# Mutating a nanobody against an alphaproteobacterial esterase

The starting design is a 115-residue nanobody that sits against a largely helical patch of an esterase from Alphaproteobacteria, using all three CDRs and a little framework.

Target: MMKNCISQKIIKLGQDVIKDFFLTLRNKLGLAPRPVLNSVPVLIDFTEKQSAYVSQVTLFGYIKTRAGTSWPKLFEDDTYLISLRTARSHFFAACVADLSIFIAARMFTGARLSADQAVRLAVHIAESVLLNHQQDDIDPSAFVDIVHRTRQRAEVMAWEEAATTALAFASSAEAFMKWAPVTDEFKALDEEIMRNSLHLRWIGIRRDIKETLNVEQLLPDLAALAAPSDRSGNSGA

Starting nanobody: QLQLVESGGGLVQAGGSMRLSCAASRNIASLPMGWHRQAPGKQRELVAKIIGKNINYADSVKGRFTISRDNTKNTVYLQMNSLKVEDTAVYYCAAREILSDDTYWGQGTQVTVSS

In silico complex, binder last:
Amino acid sequence: MMKNCISQKIIKLGQDVIKDFFLTLRNKLGLAPRPVLNSVPVLIDFTEKQSAYVSQVTLFGYIKTRAGTSWPKLFEDDTYLISLRTARSHFFAACVADLSIFIAARMFTGARLSADQAVRLAVHIAESVLLNHQQDDIDPSAFVDIVHRTRQRAEVMAWEEAATTALAFASSAEAFMKWAPVTDEFKALDEEIMRNSLHLRWIGIRRDIKETLNVEQLLPDLAALAAPSDRSGNSGA
Amino acid sequence: QLQLVESGGGLVQAGGSMRLSCAASRNIASLPMGWHRQAPGKQRELVAKIIGKNINYADSVKGRFTISRDNTKNTVYLQMNSLKVEDTAVYYCAAREILSDDTYWGQGTQVTVSS
């Protein structure tokens, strides 16, 4: 009886991971129109969904590739499943941080934000996503740490360079290397493959943002308290 | 200038319910909006905030209060259930700019919970 309950739990967890992967892939393959990124709520939703996509597909894909035909056996191990959920949560949060910084970098250049404004935007997006994703699989204080580290990175970000390169995407790579539930020997062997797989996914996401970010509609949304028809602030300076 | 006007406060018996409204003079759909409260002799504290679908509550009100927004009416609500005497305070609606530290406040509405 105890053995059957554990086996059902493992099978269900494996089915949930696979289900989430296919659902994310179906949405990414364009069965629904790509949204125009034209308001702050849309930016937050996009950041959440793309970070979930990248973290799940990259992590799950690596584990299946590394385990080969043995990966169903890993799904029978409760300790491994806990490690996998923990890795996904940390990797997701790092993806959120990186993507928030990149979006802020695009607004920095496209909307001529100050560096301080770019920092505030990056932190706002990251914090807004992470408040809805308090995970049972990681310590609640980890959210405070991730937001704090995101602010620290943003405060020293080379914003012009970050807008056109992969500069923003360092913390997700480090979280993937740190938290992936494989031995340090395998990580050392696979480091370049792991980093390149993540890099390729970020290339696609950066392209999507470049094609869908509507700076002209977003800037009034960000500064809604200073109505667009009242541009005297610019002249009053 | 953005103006925020709270309404719906008053006297309510402990265990009762009340809904506060905050009417905005402009479109607030994309703004971080929130409710704060200030009890006599205490500092103003966050009660609830909303941006898009993302909602956060103070621990002291979680499960009892619900923030919501009607973007067609430019209005934010605070539904307060299972009210306690310690919920007695002036409740303020707030809107925050994203790119600065600026916060816009309503004038407040008194909520008094009697035992």
């Amino acid at each position: 009886m105890m053995k059957n309950c554990i086996s059902q739990k493992i099978i269900k967890l494996g089915q949930d991971v696979i289900k989430d992967f296919f659902l994310t892939l179906r949405n990414k393959l364009g069965l629904a129109p790509r949204p125009v990124l034209n308001s702050v709520p849309v930016l937050i939703d996009f950041t959440e969904k793309q970070s979930a996509y990248v973290s799940q597909v990259t992590l799950f894909g690596y584990i299946k590739t590394r385990a080969g035909t043995s990966w169903p056996k890993l799904f029978e191990d409760d300790t491994y499943l806990i490690s996998l959920r923990t890795a996904r949560s940390h990797f997701f949060a790092a993806c959120v941080a990186d993507l928030s910084i990149f979006i802020a970098a695009r607004m920095f250049t496209g909307a001529r934000l100050s560096a301080d404004q770019a920092v505030r935007l990056a932190v706002h997006i990251a914090e807004s996503v992470l408040l809805n994703h308090q995970q049972d699989d990681i310590d609640p204080s980890a959210f405070v740490d991730i937001v704090h580290r995101t602010r620290q990175r943003a405060e020293v970000m080379a914003w012009e360079e970050a807008a056109t390169t992969a500069l923003a995407f360092a913390s997700s790579a480090e979280a993937f290397m740190k938290w992936a539930p494989v031995t340090d020997e395998f990580k050392a062997l696979d480091e370049e493959i792991m980093r390149n797989s993540l890099h390729l996914r970020w290339i696609g996401i950066r392209r999507d943002i470049k094609e869908t970010l509507n700076v002209e509609q977003l800037l009034p949304d960000l500064a809604a308290l200073a109505a667009p028809s009242d541009r005297s602030g610019n002249s009053g300076a | 200038q953005l103006q925020l006007v709270e309404s719906g406060g008053g006297l309510v018996q402990a265990g009762g319910s009340m809904r506060l409204s905050c009417a905005a003079s402009r479109n607030i759909a994309s703004l971080p909006m929130g409710w704060h409260r200030q009890a006599p002799g205490k500092q103003r504290e966050l009660v609830a905030k909303i941006i898009g679908k993302n909602i956060n509550y103070a621990d002291s009100v979680k499960g009892r209060f619900t923030i919501s927004r009607d973007n067609t009416k430019n209005t934010v609500y605070l539904q307060m259930n299972s009210l306690k005497v310690e919920d007695t305070a002036v409740y303020y609606c707030a809107a925050r700019e994203i790119l600065s530290d600026d916060t816009y406040w309503g004038q407040g509405t008194q909520v008094t919970v009697s035992s």

Numbering is sequential along each chain and follows no antibody scheme. In CDR3, I98 rests against target V40, H124 and L222, L99 meets target Q117 and L222, and D101 forms a salt bridge with target R120. Binder L2, L31, E97 and Y104 gather around target L225.

In CDR1, S30 hydrogen-bonds to target D221 and P32 leans on target H124. In CDR2, I51 touches target I44 and H124, while N54 hydrogen-bonds to target N132 and the backbone of S128.

Structures and outcomes alike are computational: a prediction, not an assay, decides each verdict. Each mutant is built on and compared with the incumbent, the best design so far.

## 1. K53R/L99M

K53 in CDR2 has no steady target contact, while L99 in CDR3 lies against target Q117 and L222. Judged against the incumbent, K53R/L99M confers diminished predicted binding, and neither mutation is kept.

The mutant cannot be placed reliably on the target. Flexible methionine may fill the space less well than branched leucine, but the arginine could also contribute.

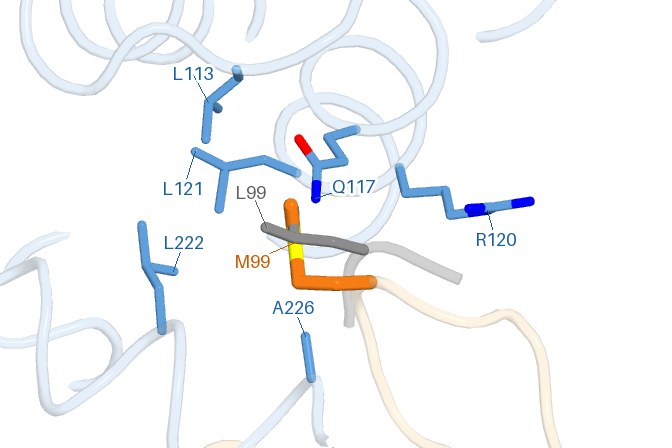
L99M, with the old side chain gray, the new one orange, and target residues including Q117, L121 and L222 blue. Here and below, any dashes link polar atoms that lie close in one sampled model; the text counts only contacts that most of the models share.

## 2. S30V

S30 in CDR1 touches and hydrogen-bonds to target D221. Predicted binding after S30V remains comparable, so the incumbent stays.

Valine gives up the hydrogen bond and contacts target P41, D221 and L225. The pose shifts: binder N56 reaches target L131, binder L99 reaches target L121, and binder I98 forms a backbone-to-backbone hydrogen bond with target L225. Meanwhile, binder I51 leaves target H124, I98 leaves target V40, and the salt bridge to target R120 opens. The gains and losses appear to cancel.

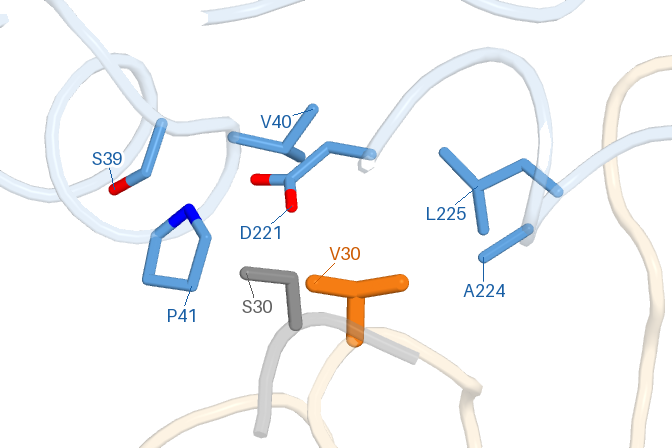
S30V beside target P41, D221 and L225.

## 3. L99F/Y104W

Both mutations enlarge CDR3 side chains: L99 contacts target Q117 and L222, and Y104 contacts target L225. The L99F/Y104W change seems to hurt modelled binding and is dropped.

No dependable pose emerges. Crowding by the larger rings is plausible, though either mutation could be responsible.

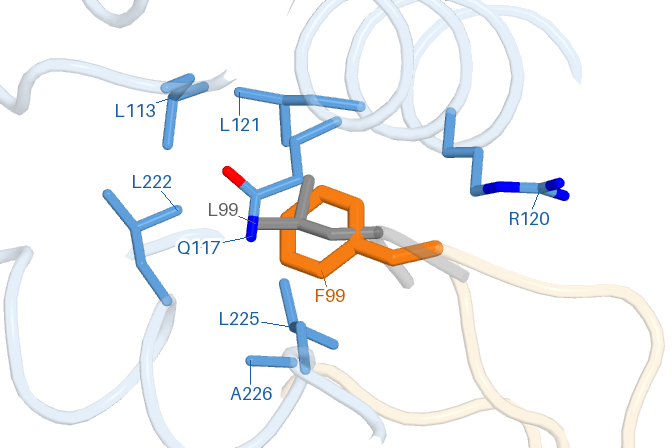
L99F among target Q117, L121, L222 and L225.

## 4. L31V/R96L

L31 in CDR1 rests on target L225, which R96 in CDR3 only grazes. Under L31V/R96L, the interface is predicted to become stronger, and this mutant becomes the incumbent.

V31 keeps the contact with target L225, and L96 brushes target H124 and L225. Binder S30 gains target P41 and binder E97 gains target A223, although the D101 salt bridge to target R120 is lost. Smaller side chains may let the loops settle differently, but neither mutation can be credited alone.

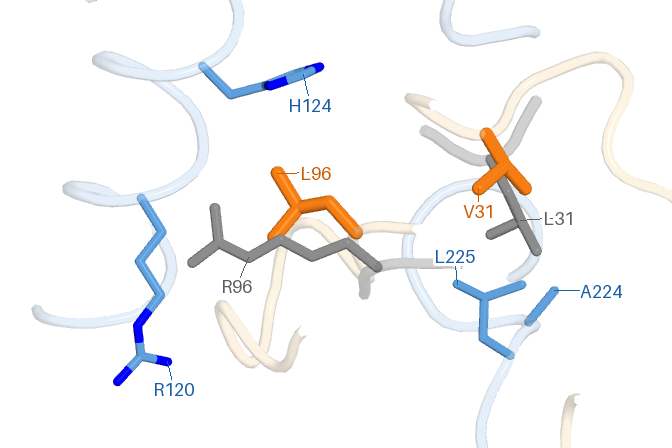
L31V/R96L near target H124 and L225.

## 5. N54E/I55N/E97F

In CDR2, N54 hydrogen-bonds to target N132 and the S128 backbone, and the backbone of binder I55 also bonds to N132. E97 in CDR3 contacts target A223 and L225. As a variant of the incumbent, N54E/I55N/E97F is a weaker predicted binder and is set aside.

E54 still touches target N132, but those hydrogen bonds disappear and N55 has no stable contact. F97 spreads along target A224 to P228, and in the shifted pose binder I98 and L99 make backbone hydrogen bonds with target L225. Binder L2, R26 and S30 lose their contacts with target L225, A224 and P41, respectively. The added CDR3 contacts apparently fail to repay the losses elsewhere.

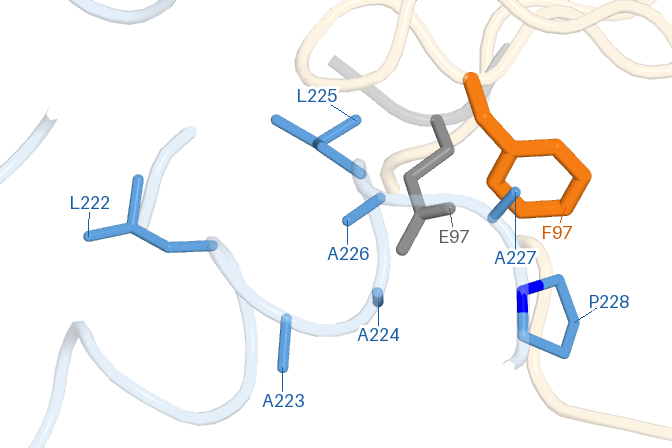
E97F along target residues L222 to P228.

## 6. D101S

In the incumbent, D101 in CDR3 makes only glancing contact with target R120. The computed consequence of D101S is greatly weakened binding, so aspartate stays.

The mutant has no trustworthy pose, and so faint a contact does not explain so large a drop. A negative charge near target R120 may matter even without a steady salt bridge, or aspartate may help shape the loop.

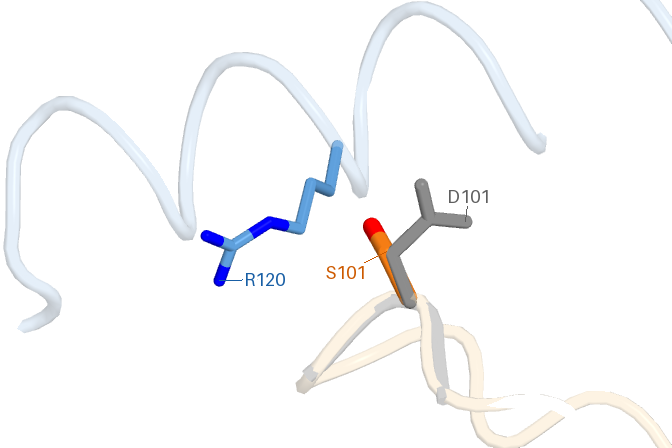
D101S laid onto the incumbent's pose, beside target R120.

## 7. G52S/L96R/D102S

G52 in CDR2 just reaches target P41. In CDR3, L96 skims target H124 and L225, and D102 has no lasting contact. Judged against the incumbent, G52S/L96R/D102S confers improved predicted binding. All three mutations carry forward, returning position 96 to arginine.

S52 now rests against target P41, R96 makes the same light contacts as the leucine, and S102 grazes target R231. Binder S30 gains target V40, and the D101 salt bridge to target R120 returns. Binder I51 loses its packing with target I44, binder E97 leaves target A223, and binder L99 loses a backbone hydrogen bond to R120. The serine contact and restored bridge may outweigh these losses, though the individual contributions are unresolved.

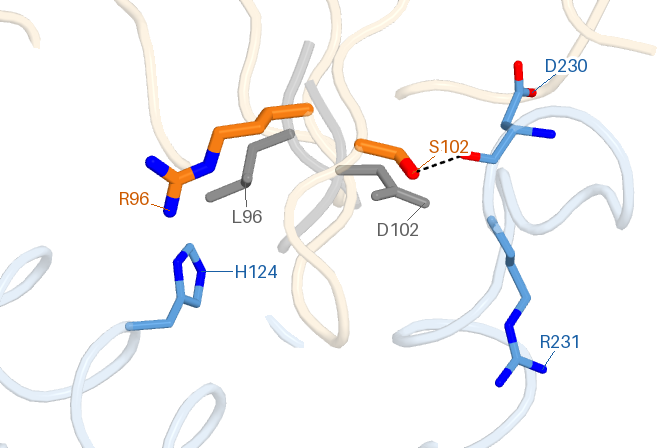
L96R/D102S with target H124, D230 and R231.

## 8. N27F

N27 in CDR1 has marginal contact with target A224. Predicted binding deteriorates after N27F, and asparagine is retained.

F27 merely brushes target D221, while binder N54 loses its hydrogen bond to target N132. The ring probably finds little nonpolar surface to cover beside that acidic residue. Its contacts do not explain the loss in CDR2.

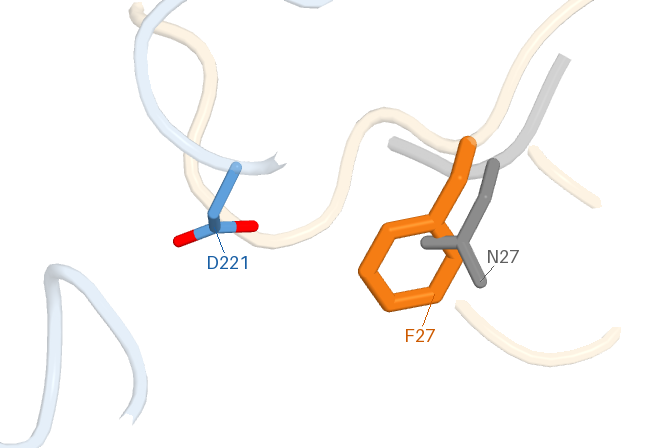
N27F next to target D221.

## 9. D101E

D101 in CDR3 is salt-bridged to target R120. The D101E change seems to do little to predicted binding, so the incumbent keeps aspartate.

E101 preserves the bridge and also lies against the arginine. Together with D101S, this suggests that negative charge matters more here than exact side-chain length.

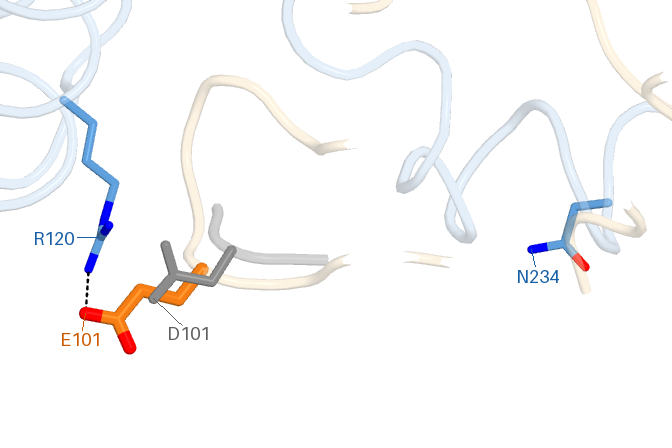
D101E with target R120 and N234.

## 10. A29L/I51T

A29 in CDR1 grazes target P41, and I51 in CDR2 lightly contacts target I44, H124, S128 and L131. Under A29L/I51T, the interface is expected to become much weaker, and the pair is discarded.

The prediction settles on no reliable arrangement. Leucine might crowd CDR1, or the smaller, more polar threonine might poorly cover the patch around target I44 and L131. This mutant cannot separate the two.

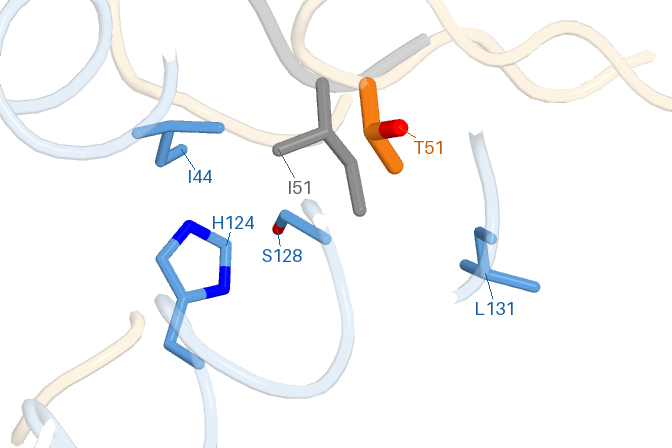
I51T among target I44, H124, S128 and L131.

## 11. N56I/I98L

N56 in CDR2 lies against target L131, and I98 in CDR3 sits among target V40, H124 and L222. As a variant of the incumbent, N56I/I98L is a far weaker binder in the prediction and is not kept.

There is no credible pose to inspect. Position 98 is a reasonable suspect because it joins three separate stretches of the target, but N56I could also be at fault.

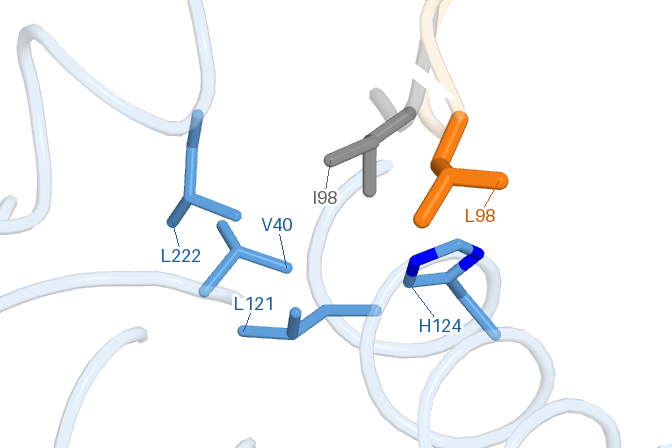
I98L from N56I/I98L, laid onto the incumbent's pose with target V40, L121, H124 and L222.

## 12. I98L

Here I98, the CDR3 contact for target V40, H124 and L222, changes alone. The predicted consequence of I98L is sharply weakened binding, so isoleucine stays.

Again the nanobody cannot be placed with confidence. This mutation is enough to account for the previous result, leaving the effect of N56I unknown. Leucine matches isoleucine in size but branches one carbon farther out, so the requirement is probably one of shape, either for fitting the target or for holding the loop's conformation.

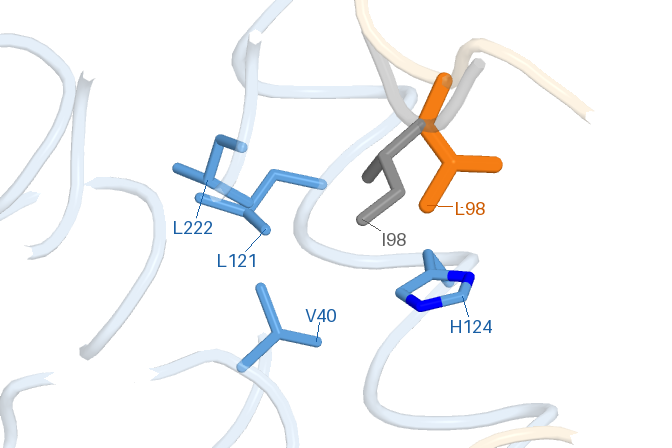
I98L alone, laid onto the incumbent's pose with target V40, L121, H124 and L222.

## 13. V31N/S52G/I98L

V31 in CDR1 contacts target L225, S52 in CDR2 contacts target P41, and I98 in CDR3 contacts target V40, H124 and L222. Judged against the incumbent, V31N/S52G/I98L confers greatly diminished predicted binding and is rejected.

The pose is too uncertain to read. Since I98L causes a large drop by itself, the result says little about the other two mutations.

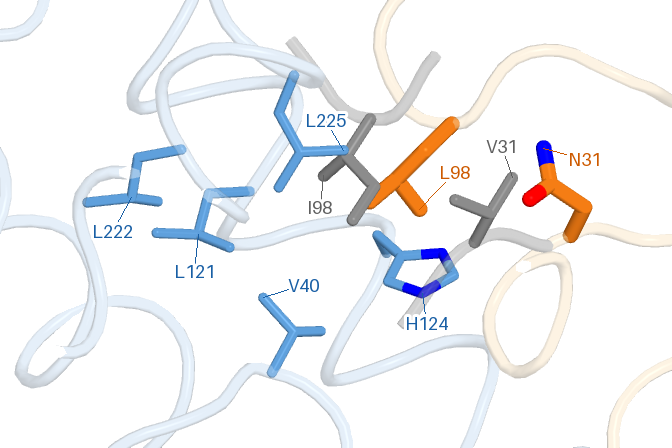
V31N/I98L with target V40, H124, L222 and L225.

## 14. V31N

V31, which rests against target L225 from CDR1, now changes alone. Predicted binding improves after V31N, making this mutant the incumbent.

N31 still contacts target L225, and the gains appear elsewhere. Binder L2 forms a backbone-to-backbone hydrogen bond with L225, binder R26 hydrogen-bonds to the backbone of target A227, and binder P32 settles against target H124. Asparagine may favor a CDR1 conformation that positions these neighbors better. In the preceding mutant, I98L probably masked the benefit.

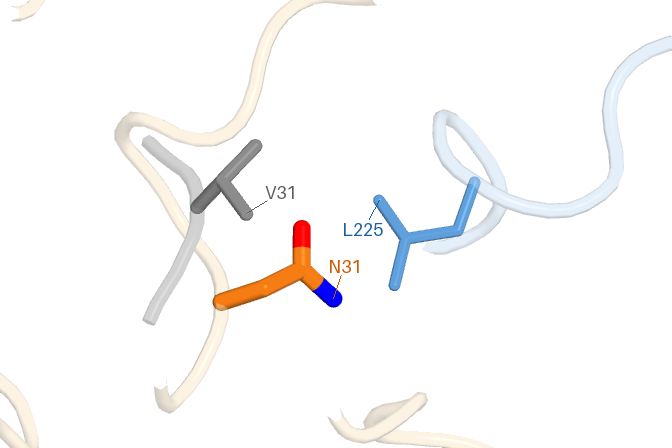
V31N beside target L225.

## The resulting design and what the target wants

The best design overall is mutant 14: QLQLVESGGGLVQAGGSMRLSCAASRNIASNPMGWHRQAPGKQRELVAKIISKNINYADSVKGRFTISRDNTKNTVYLQMNSLKVEDTAVYYCAAREILSDSTYWGQGTQVTVSS

It differs from the start by L31N/G52S/D102S. Its predicted binding is far better than the starting design's, and its interface is modelled with moderate confidence.

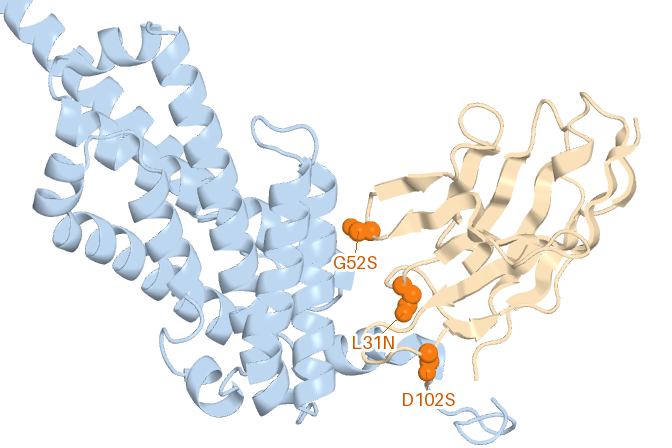
The final complex, with the target pale blue, the binder pale orange and the L31N/G52S/D102S side chains as orange spheres.

The predictions favor a closely fitted CDR3. Keep isoleucine at binder position 98, against target V40, H124 and L222, and an acidic residue at 101 for target R120, with aspartate and glutamate about equal. L99, against target Q117 and L222, and Y104, against target L225, are the safer choices, although their replacements appear only in combinations.

Target L225 is also the meeting point for binder L2, N31 and E97, and asparagine is favored over valine at 31. Position 30, beside target D221, accepts serine or valine. In CDR2, the best design retains I51 and uses small polar residues, with S52 now against target S128 and N54 against target L131, though none is tested alone.

The predictions argue most strongly against I98L and D101S, and also against N27F. Every mutant that introduces a larger aromatic side chain fares worse, so the favored approach is to preserve shape and charge in CDR3 and be wary of adding bulk.